Fitting a nanobody to the copper chaperone CopZ

The surface this nanobody covered on CopZ, a copper chaperone from Eubacteriales, was mostly beta sheet, with a loop and part of a helix alongside. Alanine, leucine and valine offered hydrophobic footholds among charged side chains, many of them acidic. All structures and binding effects described here were predicted, and none was measured.

Target sequence: MREHAAFIVEEMSCEHCINTIKEKVSRLNGVYEVLVDLEAKRVVVEYDAERLDAETIKDTIEDAGYKVR

Starting nanobody: EVQLVESGGGVVQPGGSLRLSCAASGFTSIPDPMYWYRQAAGIERELIASISRGGLATYVDSVKGRFTISRDNSENTMYLQMNSLRAEDTGLYYCAAYEFGPGEYDVTKYWGQGTLVTVSS

Computed backbone of the complex, before any changes:
Amino acid sequence: MREHAAFIVEEMSCEHCINTIKEKVSRLNGVYEVLVDLEAKRVVVEYDAERLDAETIKDTIEDAGYKVR
Amino acid sequence: EVQLVESGGGVVQPGGSLRLSCAASGFTSIPDPMYWYRQAAGIERELIASISRGGLATYVDSVKGRFTISRDNSENTMYLQMNSLRAEDTGLYYCAAYEFGPGEYDVTKYWGQGTLVTVSS
């Protein structure tokens, strides 16, 4: 079951930040696509809601060092 | 009602050019970002380009240098200029955009119906 979730990520200001977030989120089981909009400081994730939830994705972003609002 | 309508597809020879359009309507705010995907027969849709409200574009490696994404926010329309077309560029081309809601994590993805691009000699 594919769902989408959007996350506002504070202090995401550079290409390295984008690559780190994409890499760490993409390694979660159940992620299909990670799109990052640096100008809006927004991450959108398409995922399998039977294997993953939005809170786990949020925790993964925060564990990488970025605050999710 | 949110709609995305692609146009500009057609039949061209290898090395040729096409310009695709995606007209957006019904969004509560200007869509940000907007995306182009393509789908060849028998495979999943793949993201090929994105463009932010401010015009910041990204591309996958297979189209870099050949395709240019652009947008006109006053007409709420996105474009894809495709040059140096190859047979492997054949497929249905879709535009996509998100609408973000007020709830936690709230987002909806919208797709157009697709426009067919055929590159054949």

Numbering runs sequentially along each chain and follows no antibody scheme. Each design swapped nanobody residues in the current lead, the best design up to that point.

1. Val107, in the CDR3 loop, rested against the target's His4, Ala5 and Ala6. Swapping Val107 to Ile was expected to hurt badly. No reliable binding pose emerged, suggesting that this spot on the strand had little room for an extra carbon.

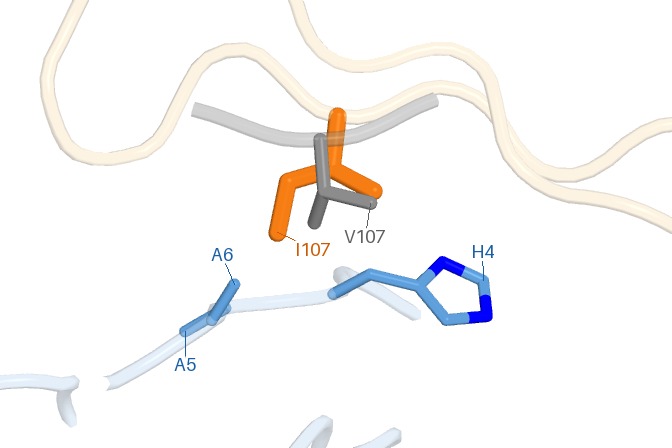
Val107 to Ile, with the old side chain gray, the new one orange, and target His4, Ala5 and Ala6 blue. In every panel, a dashed line is a polar contact in that particular model; some don't hold up in repeat predictions, and the text doesn't count them.

2. Tyr98 to Arg replaced a CDR3 ring that lay on target His4, Leu35 and Val44. The swap was expected to hurt greatly, and the nanobody's placement became uncertain. A flexible, charged chain probably covered this largely hydrophobic patch poorly.

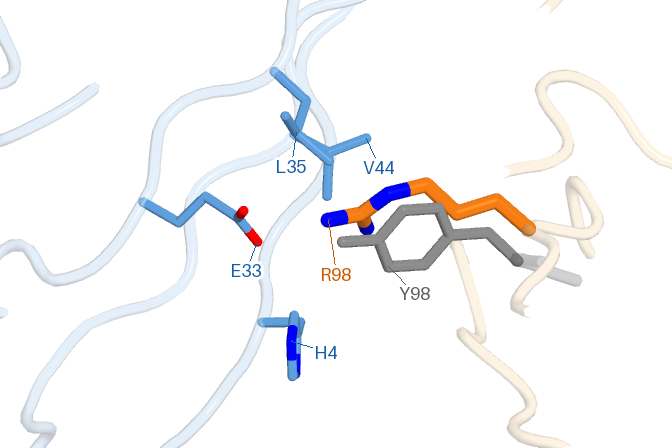
Tyr98 to Arg, overlaid on the earlier pose, with target His4, Glu33, Leu35 and Val44.

3. Arg53 to His changed a CDR2 residue with no consistent target contact. It was expected to make little difference and was not kept. Histidine found no lasting partner either, which likely explains the tie.

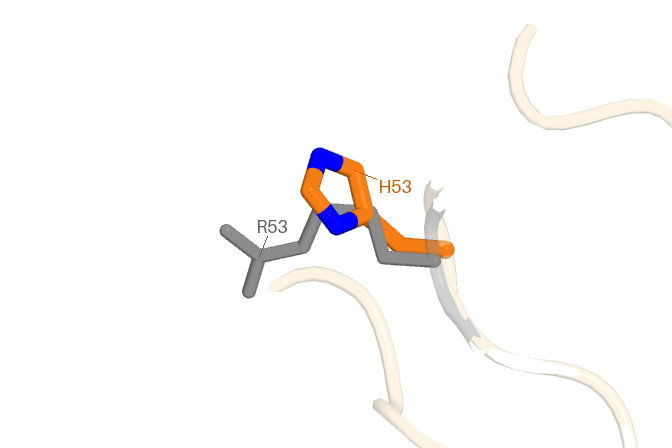
Arg53 to His, with no target residue near enough to draw.

4. Tyr98 to Lys came with Phe100 to Asn. Tyr98 covered the target's Leu35 patch, and Phe100 touched target Ala6, Arg42 and Val44. Together they were expected to hurt severely. No dependable pose remained, perhaps because polar chains replaced both rings over the sheet.

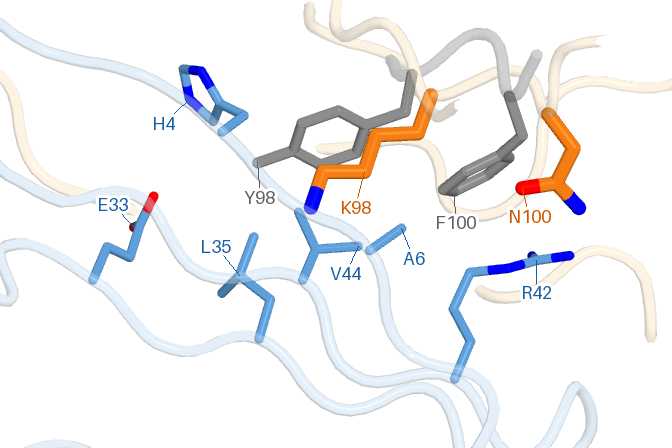
Tyr98 to Lys and Phe100 to Asn, overlaid on the earlier pose, near target Leu35, Arg42 and Val44.

5. This design combined Phe100 to Glu, Val107 to Trp and Lys109 to Tyr. Phe100 and Val107 sat on the sheet, while Lys109 touched target His4 and formed a salt bridge with target Glu33. The set was expected to hurt badly and gave no clear pose. Crowding at 107 or losing the bridge could explain it, but no swap was isolated.

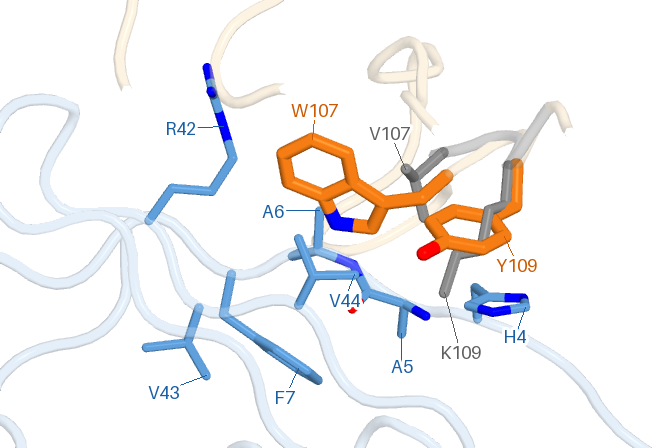
Val107 to Trp and Lys109 to Tyr, overlaid on the earlier pose, with target His4, Ala5 and Ala6.

6. Tyr35 to Phe, Tyr98 to His and Phe100 to Gln altered a CDR1 ring on target Leu35 and the CDR3 rings on target Val44. These swaps were expected to hurt greatly. The complex was too uncertain to interpret, though reduced hydrophobic cover was a plausible cause.

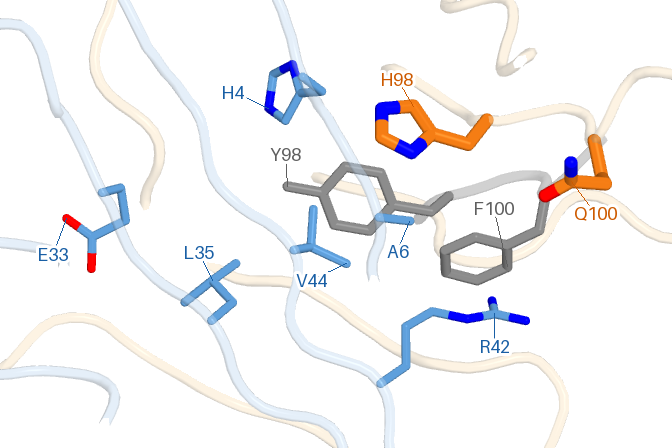
Tyr98 to His and Phe100 to Gln, near target His4, Leu35, Arg42 and Val44.

7. Next came Leu56 to His, Glu104 to Tyr and Lys109 to Met. The old residues respectively touched target Glu39, sat near the like-charged target Glu55, and paired with target Glu33. The combination was expected to hurt severely and left no trustworthy pose. Losing the salt bridge may have outweighed any relief from repulsion.

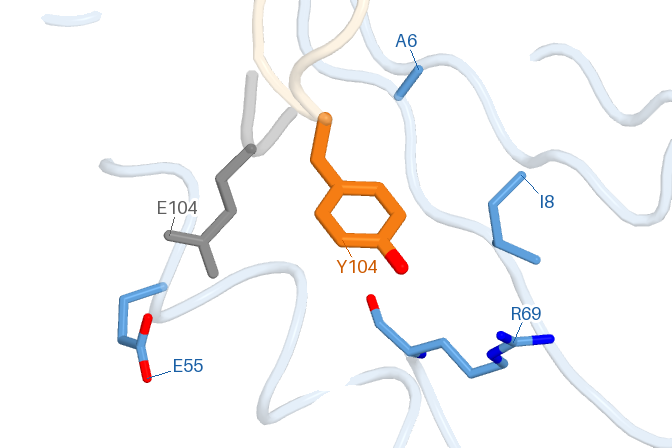
Glu104 to Tyr, with target Ala6, Ile8, Glu55 and Arg69.

8. Asp32 to Ser, Leu56 to Ile and Phe100 to Tyr changed an acid near target Asp37, a contact with target Glu39, and a ring on the sheet. This design was expected to help and became the current lead. Ser32 hydrogen-bonded to target Asp37, and Tyr100 kept the ring's contacts. Ile56 only grazed target Glu39, which gained a hydrogen bond from the nanobody's Gly54 backbone. Turning repulsion into a hydrogen bond may have contributed, though the swaps shared the credit.

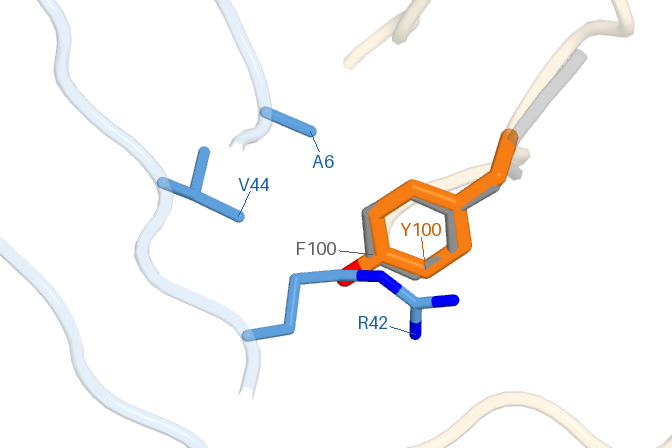
Phe100 to Tyr, with target Ala6, Arg42 and Val44.

9. Tyr100 to Asn replaced the new ring on target Ala6, Arg42 and Val44. It was expected to hurt badly. Asn100 hydrogen-bonded to target Arg42, but the nanobody shifted: its Tyr98 left target Leu35, and its Tyr105 lost target Ala5 and Glu55. The rearrangement probably cost more than the new bond returned.

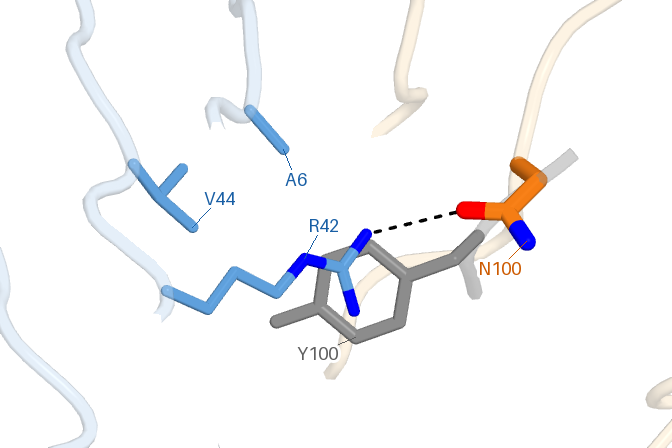
Tyr100 to Asn, beside target Ala6, Arg42 and Val44.

10. Arg53 to Pro changed a residue that now just brushed target Glu39. The swap was expected to help and was carried forward. Pro53 settled against that glutamate, and the nanobody's Tyr100 gained packing and a hydrogen bond with target Asp37. Proline's restricted backbone may have held CDR2 in a suitable shape.

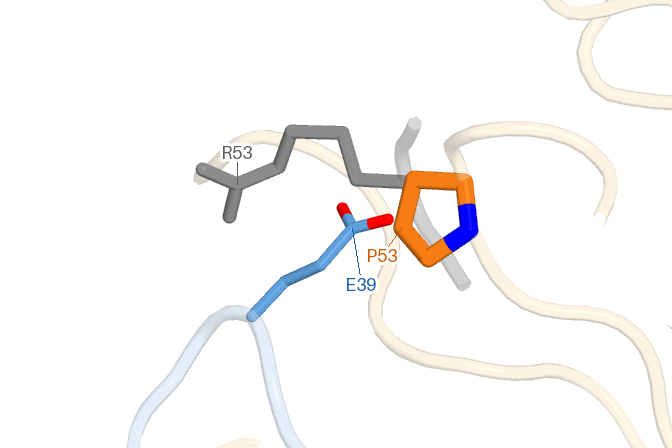
Arg53 to Pro, beside target Glu39.

11. Pro53 to Thr and Tyr100 to Arg altered the residues resting on target Glu39 and Asp37, respectively. The pair was expected to hurt greatly. Thr53 scarcely reached the target, Arg100 had no stable partner, and the nanobody's Tyr105 lost target Ala5 and Glu55. A looser loop or a positive charge near target Arg42 could have been responsible.

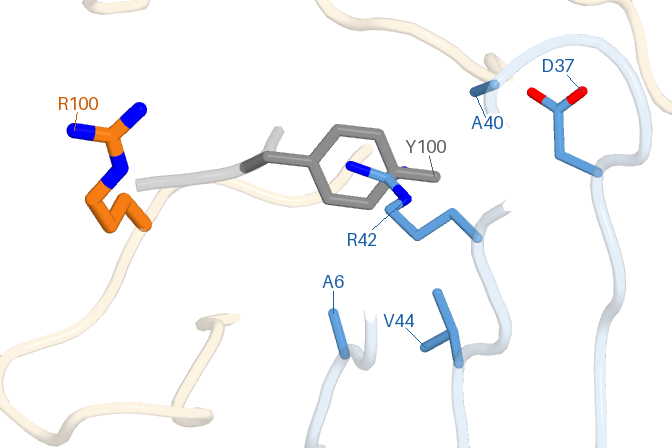
Tyr100 to Arg, with target Asp37, Ala40, Arg42 and Val44.

12. Tyr105 touched target Ala5, Phe7 and Ala54, hydrogen-bonded to target Glu55, and paired backbones with target Ala6. Swapping Tyr105 to Ile was expected to hurt severely. Ile105 merely skimmed target His4 and Ala6, and the nanobody's Tyr100 lost target Asp37. The shorter, branched chain apparently could not span strand and helix.

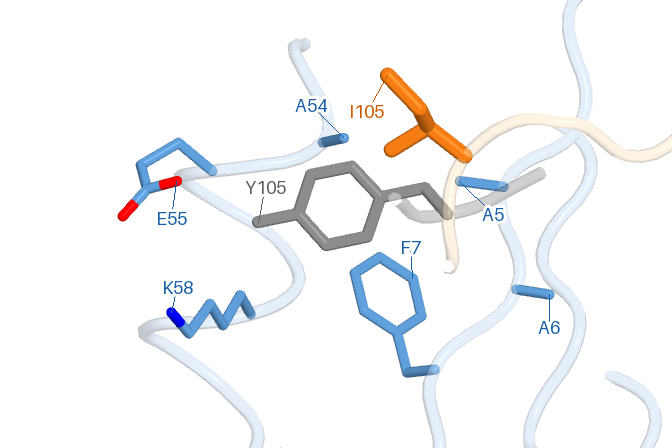
Tyr105 to Ile, with target Ala5, Phe7, Ala54 and Glu55.

13. Tyr100 to Val accompanied Asp106 to Trp. Tyr100 lay over the sheet and bonded to target Asp37, while Asp106 hardly met target Ala6. The design was expected to hurt badly. Without a credible pose, contacts could not show which swap mattered.

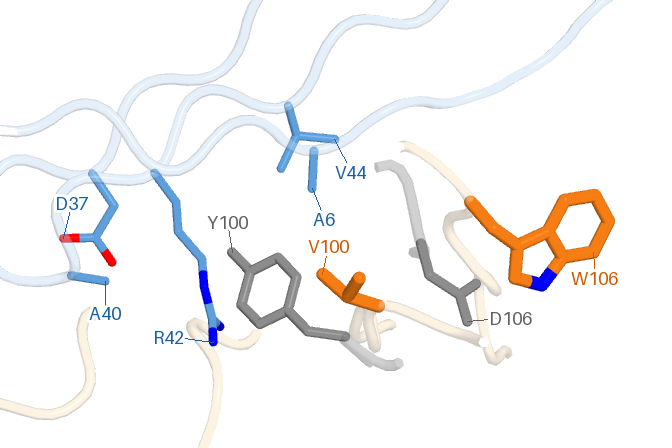
Tyr100 to Val and Asp106 to Trp, near target Ala6, Asp37 and Arg42.

14. Ile56 to Leu restored the original residue at a position now without regular contact, and Tyr100 to Glu replaced the ring on target Ala6, Asp37, Arg42 and Val44. Expected to help, the pair became the current lead. Neither new residue held a steady contact. Instead, the nanobody's Pro33 gained target Ala40 and Arg42, and its Tyr35 hydrogen-bonded to that arginine. Its Ser52 lost a bond to target Glu39, and its Tyr105 lost target Ala5 and Glu55. Removing the ring may have let CDR1 approach, with glutamate's charge suiting the nearby arginine, but the contacts only partly explained the gain.

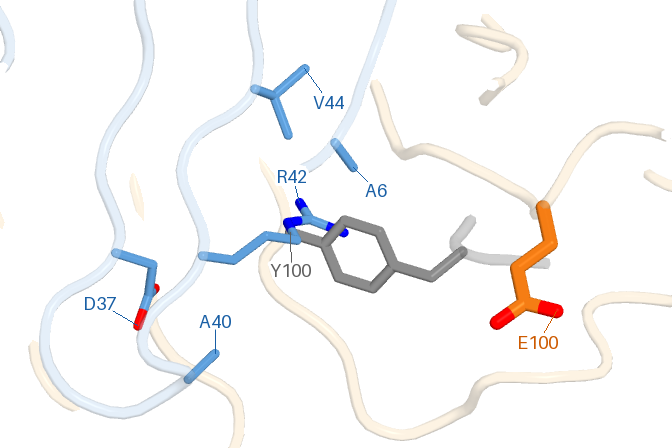
Tyr100 to Glu, with target Asp37, Ala40, Arg42 and Val44.

15. Ser52 to Lys, Pro53 to Arg and Glu104 to Asp came together. Ser52 hydrogen-bonded to target Asp37 and touched target Glu39, Pro53 met target Ala40, and Glu104 remained near target Glu55. The swaps were expected to hurt greatly, and no convincing pose formed. Long side chains may have crowded the acidic loop despite their complementary charge.

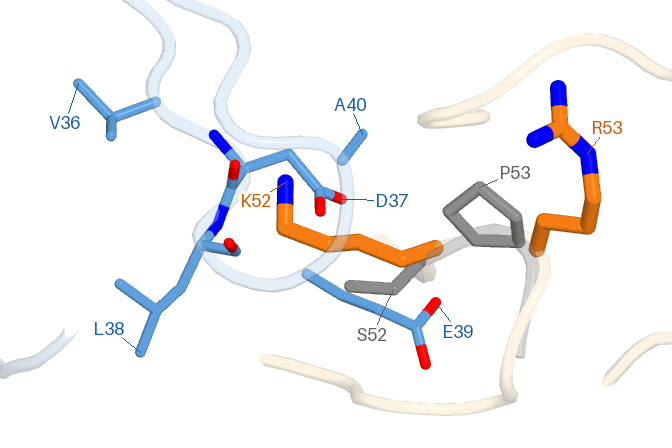
Ser52 to Lys and Pro53 to Arg, overlaid on the earlier pose, near target Asp37, Glu39 and Ala40.

16. Pro33 to Ala was paired with Tyr105 to Leu. Pro33 lay against target Asp37, Ala40 and Arg42, and Tyr105 against target Phe7, Ala54 and Lys58. This was expected to hurt severely, leaving the placement unresolved. Smaller side chains probably gave up packing at one or both sites.

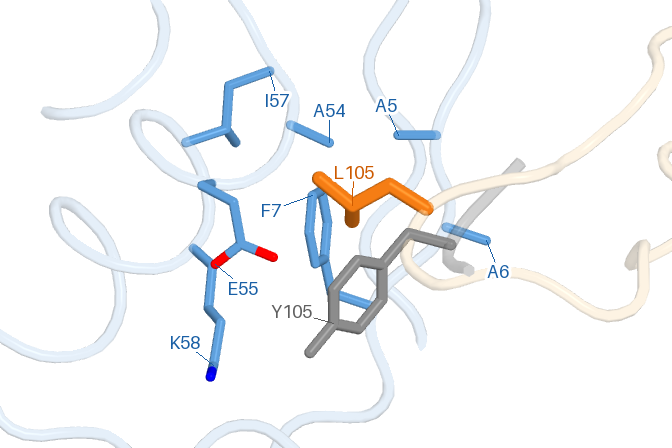
Tyr105 to Leu, overlaid on the earlier pose, with target Phe7, Ala54 and Lys58.

17. Ser52 to Lys and Gly55 to Ala changed the serine bonded to target Asp37 and a glycine grazing target Glu39. They were expected to hurt badly. No reliable pose emerged, possibly because CDR2 had little space for added bulk.

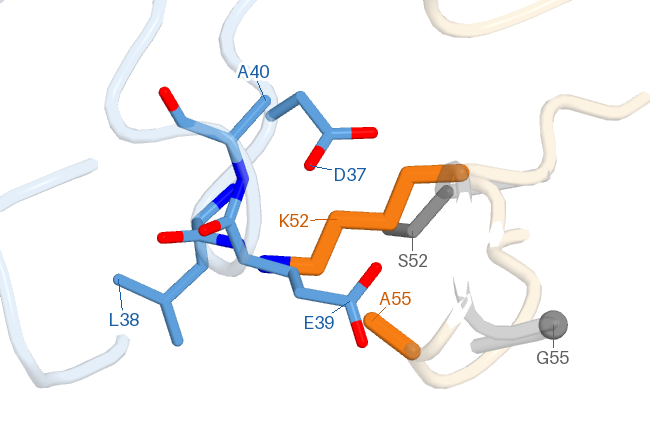
Ser52 to Lys and Gly55 to Ala, overlaid on the earlier pose, near target Asp37 and Glu39.

18. Gly54 to Asn and Glu104 to Gly replaced a residue whose backbone bonded to target Glu39 and the acid near target Glu55. The design was expected to hurt greatly, and its pose was uncertain. Glycine permits unusual backbone angles, so removing or adding one may have reshaped either loop.

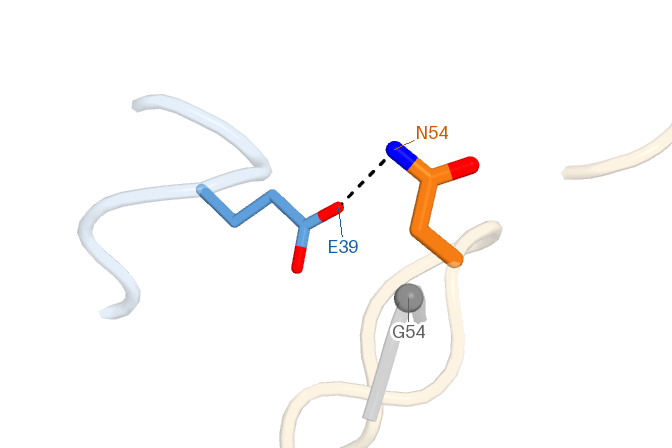
Gly54 to Asn, beside target Glu39.

19. Pro33 to Phe, Ser52 to His and Tyr98 to Phe changed two residues touching target Asp37 and the ring on target His4, Leu35 and Val44. Together they were expected to hurt severely. No dependable pose was found. Crowding at 33 and 52 was plausible, and the value of Tyr98's hydroxyl remained unknown.

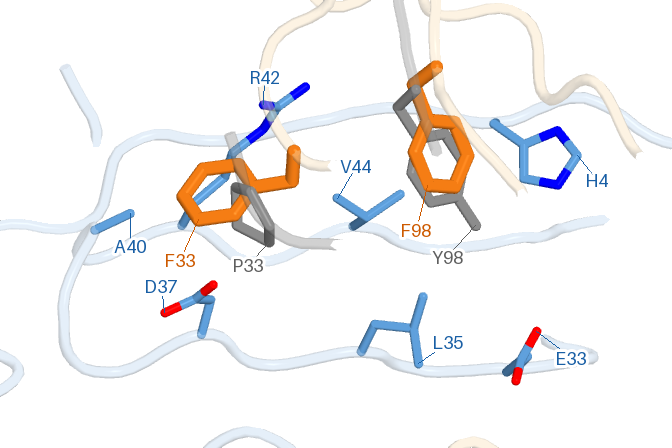
Tyr98 to Phe and Pro33 to Phe, with target His4, Leu35, Asp37 and Arg42.

The best overall was design 14, predicted to be far better than the start. It carried Asp32 to Ser, Arg53 to Pro and Phe100 to Glu, with Leu56 restored.

Final nanobody: EVQLVESGGGVVQPGGSLRLSCAASGFTSIPSPMYWYRQAAGIERELIASISPGGLATYVDSVKGRFTISRDNSENTMYLQMNSLRAEDTGLYYCAAYEEGPGEYDVTKYWGQGTLVTVSS

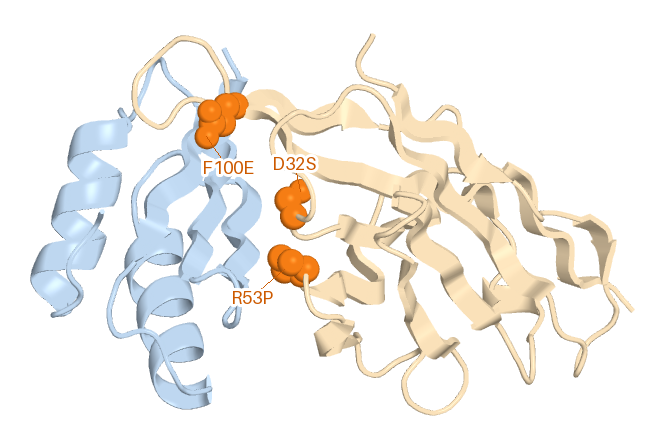
The final complex, with the target pale blue, the nanobody pale orange, and side chains that differ from the start as orange spheres.

On this face of CopZ, the predictions favored a binder anchored by CDR3. That meant an aromatic Tyr98 over target His4, Leu35 and Val44, an aromatic Tyr105 reaching from strand to helix, and a compact Val107, with the backbones at 105 and 107 bonding to the target's strand. Single swaps supported each of these positions. The nanobody's positive Lys109 and hydrogen-bonding Tyr37 engaged target Glu33, though neither was tested alone.

Around target Asp37 to Arg42, the favored binder had small polar residues at 32 and 52, prolines at 33 and 53, glycine at 54, and Tyr35 bonding to the arginine. Position 100 depended on context: Phe, Tyr and Glu each appeared in a lead, whereas Asn alone was expected to hurt badly. The predictions argued against extra bulk at 107, positive charge at 98 and aliphatic replacements at 105. More tentatively, since these changes came in combinations, they disfavored large residues at 52 and an acid at 32 facing the target's own Asp37.